Student: The target is a putative polyketide cyclase from bacteria, with the sequence: MASANTKEVFNCTAEEFFKIVTDYEKYSDFLPEVKSVKVYKNSGGTKEMEYHVSLIKTFKYKLKANEKPFESVKFEFIGGDVFKTMKGEWTIKDQGDKCAVDYNVEATFGMFVPESMAKPLVSANLPMMMTNFRKRIKELYGK

The starting minibinder is: GNPSSYRFLLFLSAIAVMQEVKEGKGPNPDEIREMIEVLEAEDDEIFHEMAEMLREMLRRLEEQ

Tutor: Every structure and outcome we discuss is computed, and none has been confirmed by experiment.

Student: Imagine a design that differs from the starting binder only by M18I. How would its affinity compare?

Tutor: Its predicted affinity is higher. Position 18, in the binder's first helix, rests against target M111 with either side chain. Around it, binder M50 moves from target M117 to M111, binder M53 joins it there, and binder I15 reaches target F109. The shorter, branched isoleucine may let its neighbours gather around this hydrophobic patch. This design becomes the parent, the one we build on.

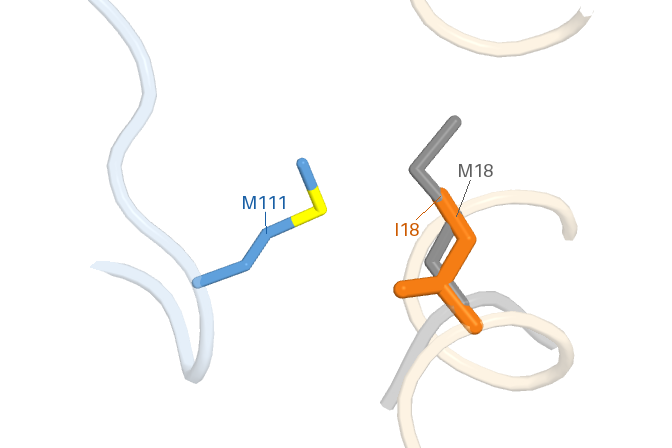
M18I is shown beside target M111, with the old side chain gray, the new one orange and the target's residues blue. Throughout, dashed lines are the polar contacts of just the one model drawn; some don't hold up in repeat predictions, and the text doesn't count them.

Student: Is S13T+I46F positive, negative or null for affinity?

Tutor: Strongly negative, by prediction. In the parent, S13 grazes target L55, I56, K57 and F59, while I46, in the third helix, lies against target M117. The design cannot be placed reliably on the target, so there are no new contacts to read, and this pair alone cannot assign blame. The parent stays.

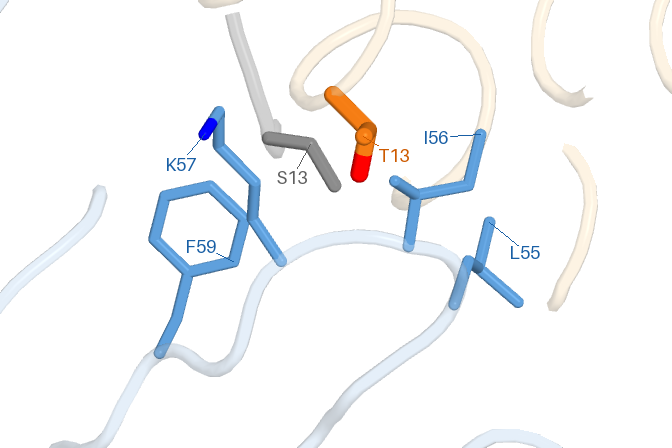
S13T is shown with target L55, I56, K57 and F59.

Student: How would you characterise the effect of S4G+Q19E on binding?

Tutor: Favourable: modelled binding improves. Glycine at binder position 4 largely gives up a contact with target A124. E19 keeps the hydrogen bond that glutamine makes to the backbone of target V82, although it brings a negative charge near target D81. Binder L12 also gains target F83. These contacts don't clearly explain the gain, and neither mutation can be credited alone. Both carry forward.

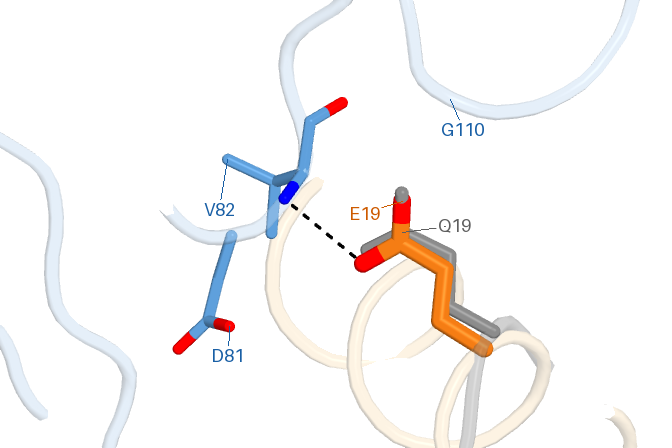
Q19E is shown with target D81, V82 and G110.

Student: Suppose the only change to this parent is F11G. How does affinity compare?

Tutor: It is predicted to be far lower. The ring of binder F11 sits among target F109, V113 and L121, whereas glycine has no side chain and only brushes L121. Removing the ring probably leaves a hydrophobic gap, and glycine may also loosen the first helix. We keep F11.

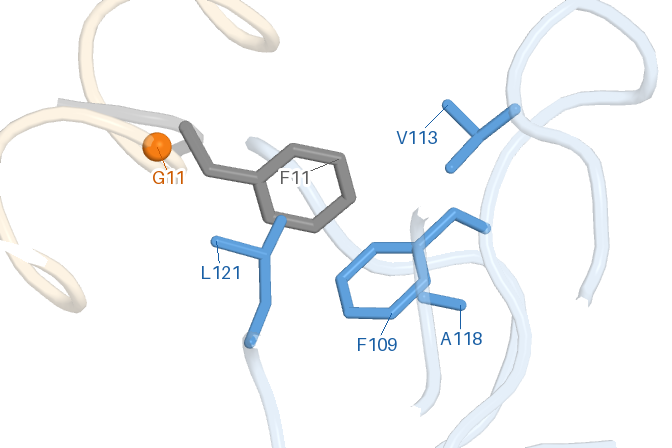
F11G is shown with target F109, V113, A118 and L121.

Student: How do you rate S13T by itself?

Tutor: Very negative in the prediction. Serine lies at the edge of target L55, I56, K57 and F59, and with threonine no dependable binding arrangement emerges. Perhaps the extra methyl group has no room there. This mutation is enough for a large setback without I46F, so S13 stays.

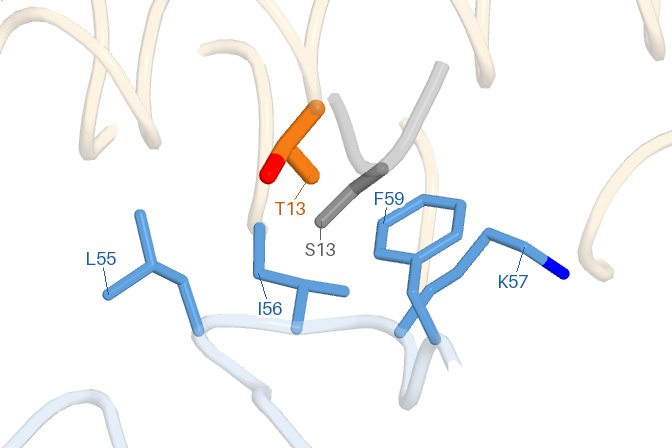
S13T is shown near target L55, I56, K57 and F59.

Student: What does E20D do to binding?

Tutor: It is unfavourable: computed binding suffers greatly. Both acids form a salt bridge from the first helix to target K57, but with aspartate the binder shifts, and its I15 and I18 lose target M111. Aspartate is one carbon shorter, so holding the bridge may pull the helix out of place. The parent keeps E20.

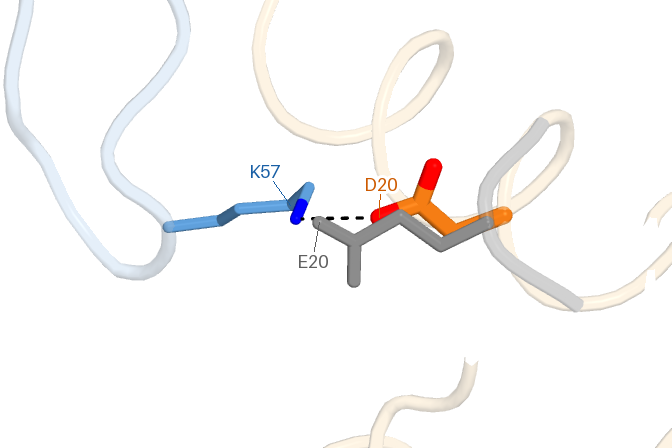
E20D is shown with target K57.

Student: Picture the parent with just E49R. Where does its affinity fall?

Tutor: It is expected to be roughly unchanged. Glutamate on the third helix hardly reaches target M117, while the longer arginine lies against it. An added contact evidently need not bring a gain, and the mutation is not carried forward.

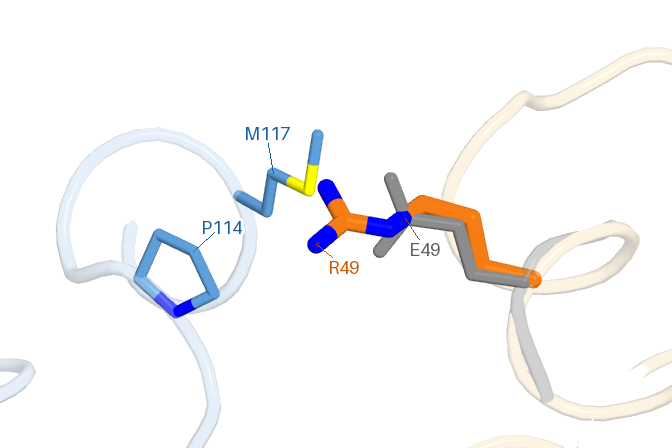
E49R is shown with target P114 and M117.

Student: Would you call E37R+M53E positive, negative or null?

Tutor: Most likely negative, with a large predicted loss. Binder E37, in the second helix, has no lasting target contact, while M53, in the third, touches target M111. The design's placement is too uncertain to describe. Putting a charge into that hydrophobic cluster is a plausible cause, but the mutations aren't separated. Neither is kept.

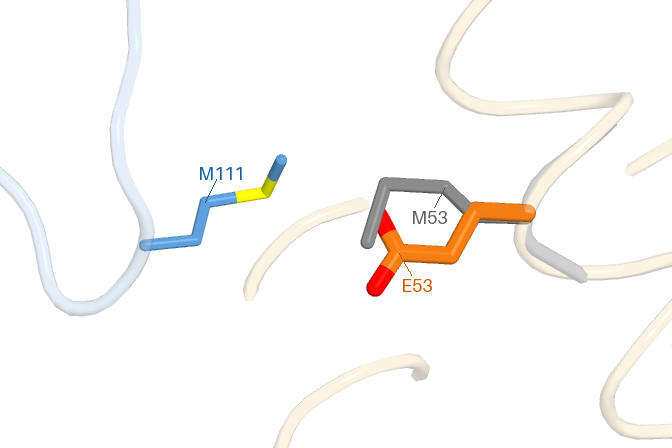
M53E is shown near target M111, with the variant laid onto the parent's pose.

Student: How does E19F affect binding?

Tutor: Very unfavourably, according to the prediction. Binder E19 hydrogen bonds to the backbone of target V82, and the phenylalanine design finds no trustworthy position. A ring removes the like charge near target D81 but cannot make a side-chain hydrogen bond, which may matter more. E19 stays.

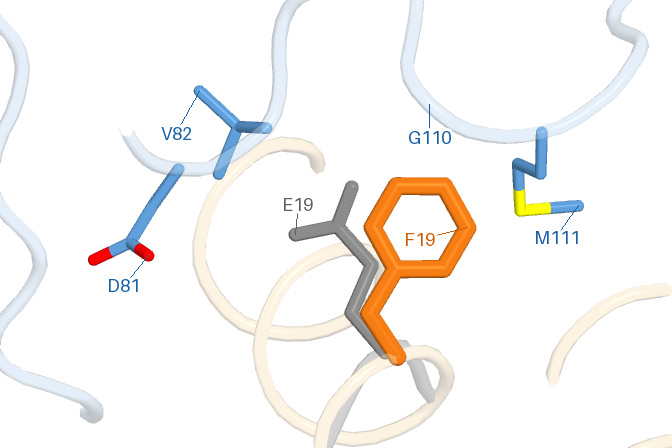
E19F is laid onto the parent's pose, beside target D81, V82, G110 and M111.

Student: Imagine G1S+S5H as the only difference from the parent. How would affinity compare?

Tutor: The modelled affinity is higher. Binder residue 1 makes no steady contact either way. At position 5, early in the first helix, histidine keeps serine's contact with target M128 and adds hydrogen bonds to target E33 and N125. Its longer, polar side chain looks the likelier contributor, though no design isolates it. Both mutations enter the parent.

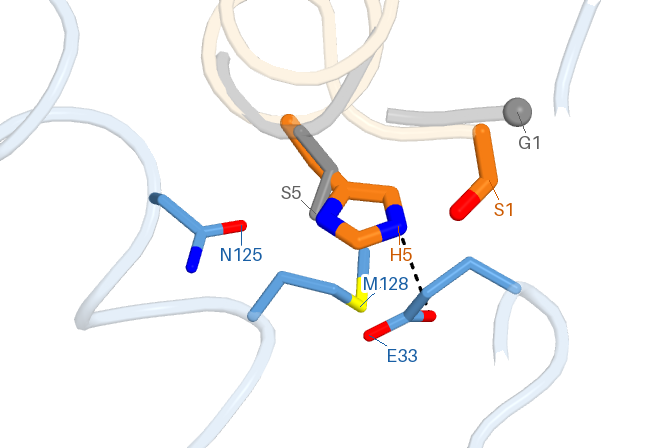
G1S+S5H is shown with target E33, N125 and M128.

Student: What is your rating of L9M for affinity?

Tutor: Positive, the prediction says. Methionine touches target E33 and L55, just as leucine does, but its surroundings adjust. Binder Y6 moves from target L55 to I56, and binder L10 gains I56 as binder M35 loses it. Binder H5 now rests against target E33 without the hydrogen bond. A flexible, unbranched side chain may help the first helix settle against the target. This is the new parent.

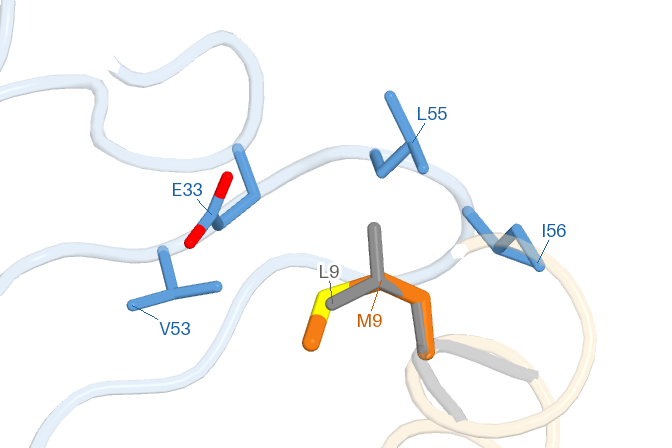
L9M is shown with target E33, V53, L55 and I56.

Student: Characterise the effect of F47L on binding.

Tutor: Unfavourable: predicted binding drops sharply. F47 reaches from the third helix to target L121, while leucine makes no persistent target contact. Binder I46 picks up L121, but binder S13 loses a hydrogen bond it makes in this parent to the backbone of target K57. The ring may therefore both touch the target and brace the binder. We keep F47.

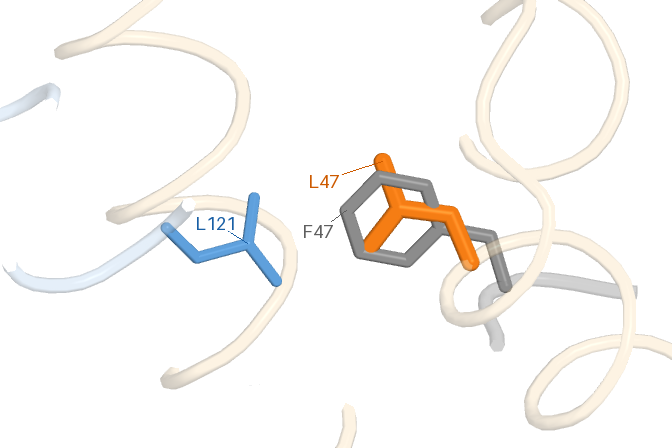
F47L is shown with target L121.

Student: How would a design with M35L+I46F compare with the parent?

Tutor: Its computed affinity is lower. Position 35, in the second helix, only skims target I56 with either residue. F46 keeps target M117 and adds V113. Meanwhile binder Y6 and L10 lose target I56, and binder L12 loses target F83. The first helix may sit less well, though I can't say which mutation is responsible. Both are dropped.

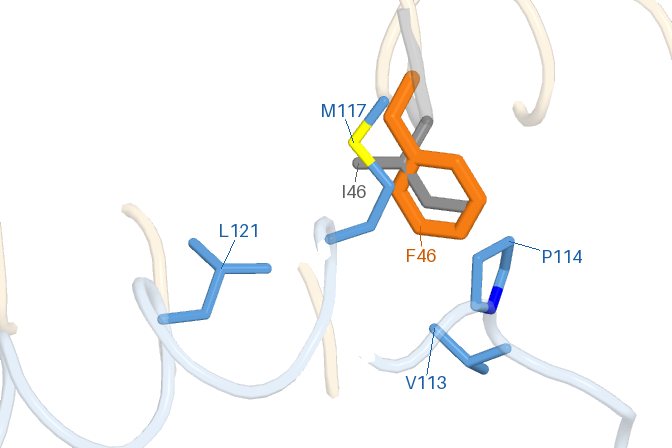
I46F is shown with target V113, P114, M117 and L121.

Student: On the present parent, is S13T positive, negative or null?

Tutor: Negative, as modelled. Here binder S13 nestles against target I56 and K57 and hydrogen bonds to the K57 backbone. Threonine loses that bond and makes only glancing contact, while binder Y6 and L10 come away from I56. Since both residues carry a hydroxyl, threonine's extra bulk is the likely difficulty. Serine remains.

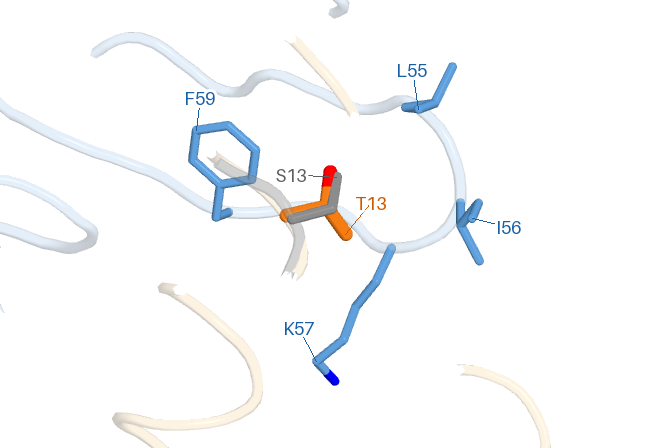
S13T is shown alongside target L55, I56, K57 and F59.

Student: And what is the effect of E19F on this parent?

Tutor: Predicted binding suffers badly. This time the design can be placed, and F19 merely brushes target G110. The hydrogen bond to target V82 is gone, as is the contact between binder A16 and target F59. The ring seems to surrender a polar anchor without finding a pocket, so E19 is retained.

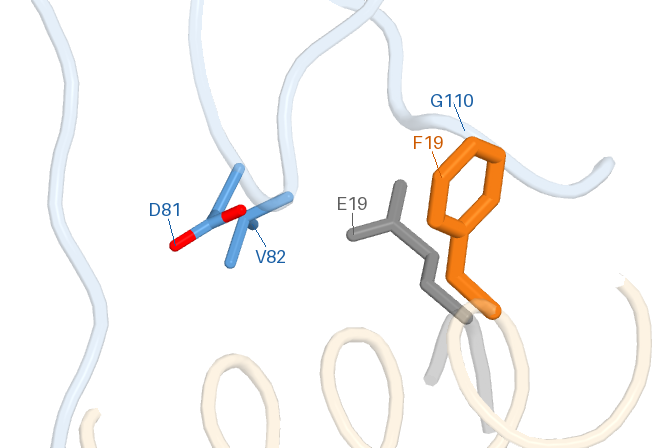
E19F is shown with target D81, V82 and G110.

Student: Take the parent with only I15A changed. How does its affinity compare?

Tutor: Far lower, by prediction. I15 projects from the first helix to target V82, F109 and M111, and alanine reaches only M111. Binder L12 also loses target F83, and binder E31 loses its salt bridge to target K57. A methyl group is probably too small to fill this hydrophobic space. I15 stays.

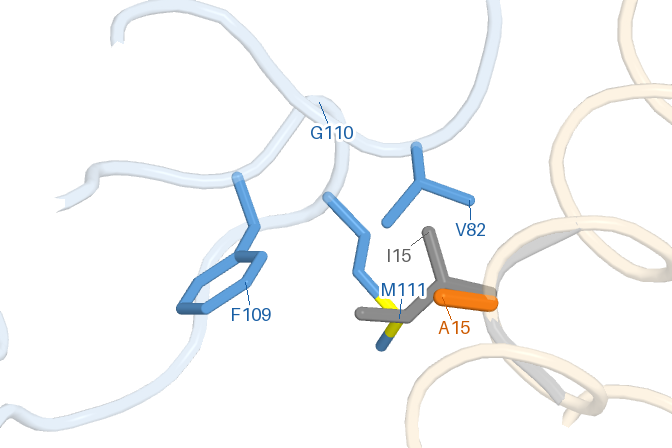
I15A is shown with target V82, F109, G110 and M111.

Student: How do you rate S13T+I46F on the current parent?

Tutor: Negative for expected affinity. T13 again loses the hydrogen bond to the backbone of target K57, while F46 spreads from target M117 onto V113 and P114. The outcome resembles S13T alone on this parent, suggesting that the ring's extra contacts don't repay the loss. The parent is unchanged.

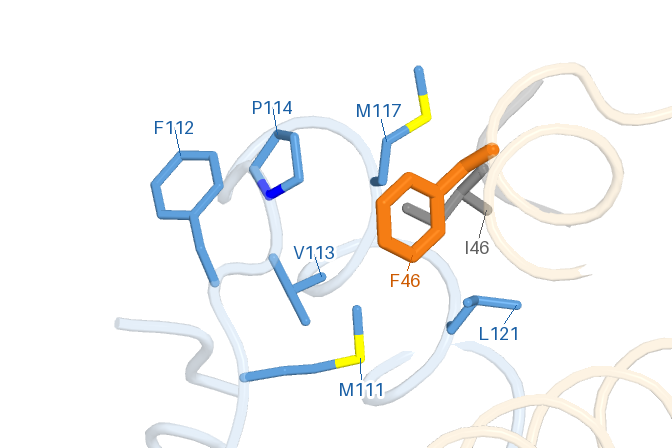
I46F is shown with target residues including V113, P114 and M117.

Student: How would you describe the effect of V17T+I46F?

Tutor: Neutral: modelled binding is about the same. Threonine is close to valine in shape and still touches target K57 from the first helix. F46 again covers target V113, P114 and M117, while binder E31 loses its salt bridge to K57. Both mutations could be harmless, or their effects could cancel. Neither is adopted.

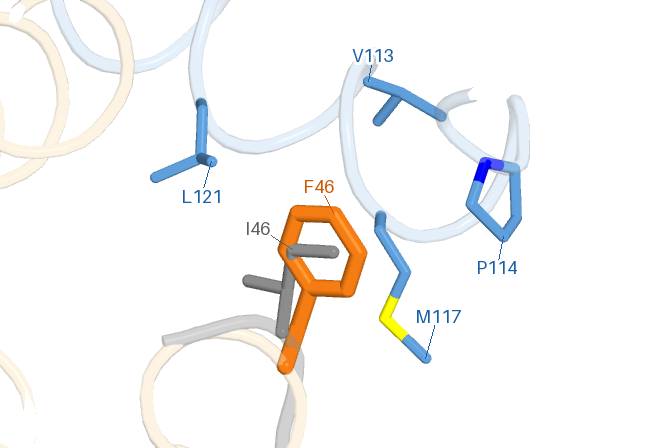
I46F is shown beside target V113, P114, M117 and L121.

Student: Which design comes out best overall?

Tutor: The one carrying G1S+S4G+S5H+L9M+M18I+Q19E. It is predicted to bind far better than the starting binder, and its interface is modelled with confidence. Its sequence is: SNPGHYRFMLFLSAIAVIEEVKEGKGPNPDEIREMIEVLEAEDDEIFHEMAEMLREMLRRLEEQ

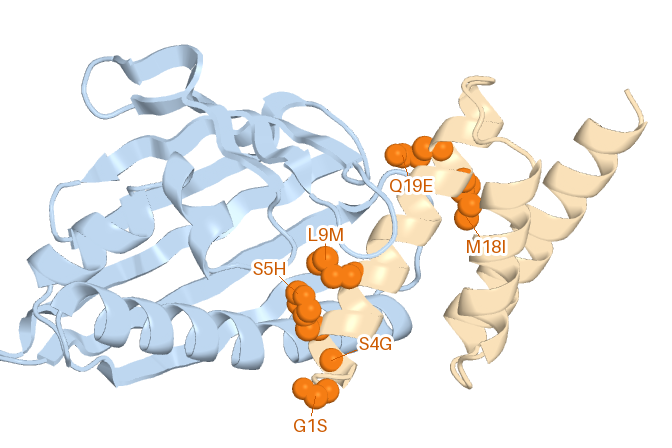
The whole final complex is shown with the target pale blue, the binder pale orange and the side chains that differ from the start as orange spheres.

Student: So what does this target want from a binder?

Tutor: The predictions favor a first helix with a well-filled hydrophobic face. Binder F11 and I15 appear to need their bulk against the target surface formed by V82, F109, M111, V113 and L121, with binder F8 and L12 alongside. Methionine is preferred to leucine at position 9, and isoleucine to methionine at 18. From the third helix, aromatic F47 meets target L121, while M50 and M53 cover target M111.

Around that face, they favor polar side chains of a particular reach: small serine at 13 by the backbone of target K57, a hydrogen-bonding residue at 19 for the backbone of target V82, and glutamate at 20 for the charge of K57. Histidine at 5, beside target E33 and N125, may help too, though it only appears with G1S.

They disfavor shrinking binder positions 11, 15, 20 or 47, threonine at 13, phenylalanine at 19, and possibly a charge at 53. Extra contacts around target M117, from binder positions 46 or 49, bring no predicted gain in these designs.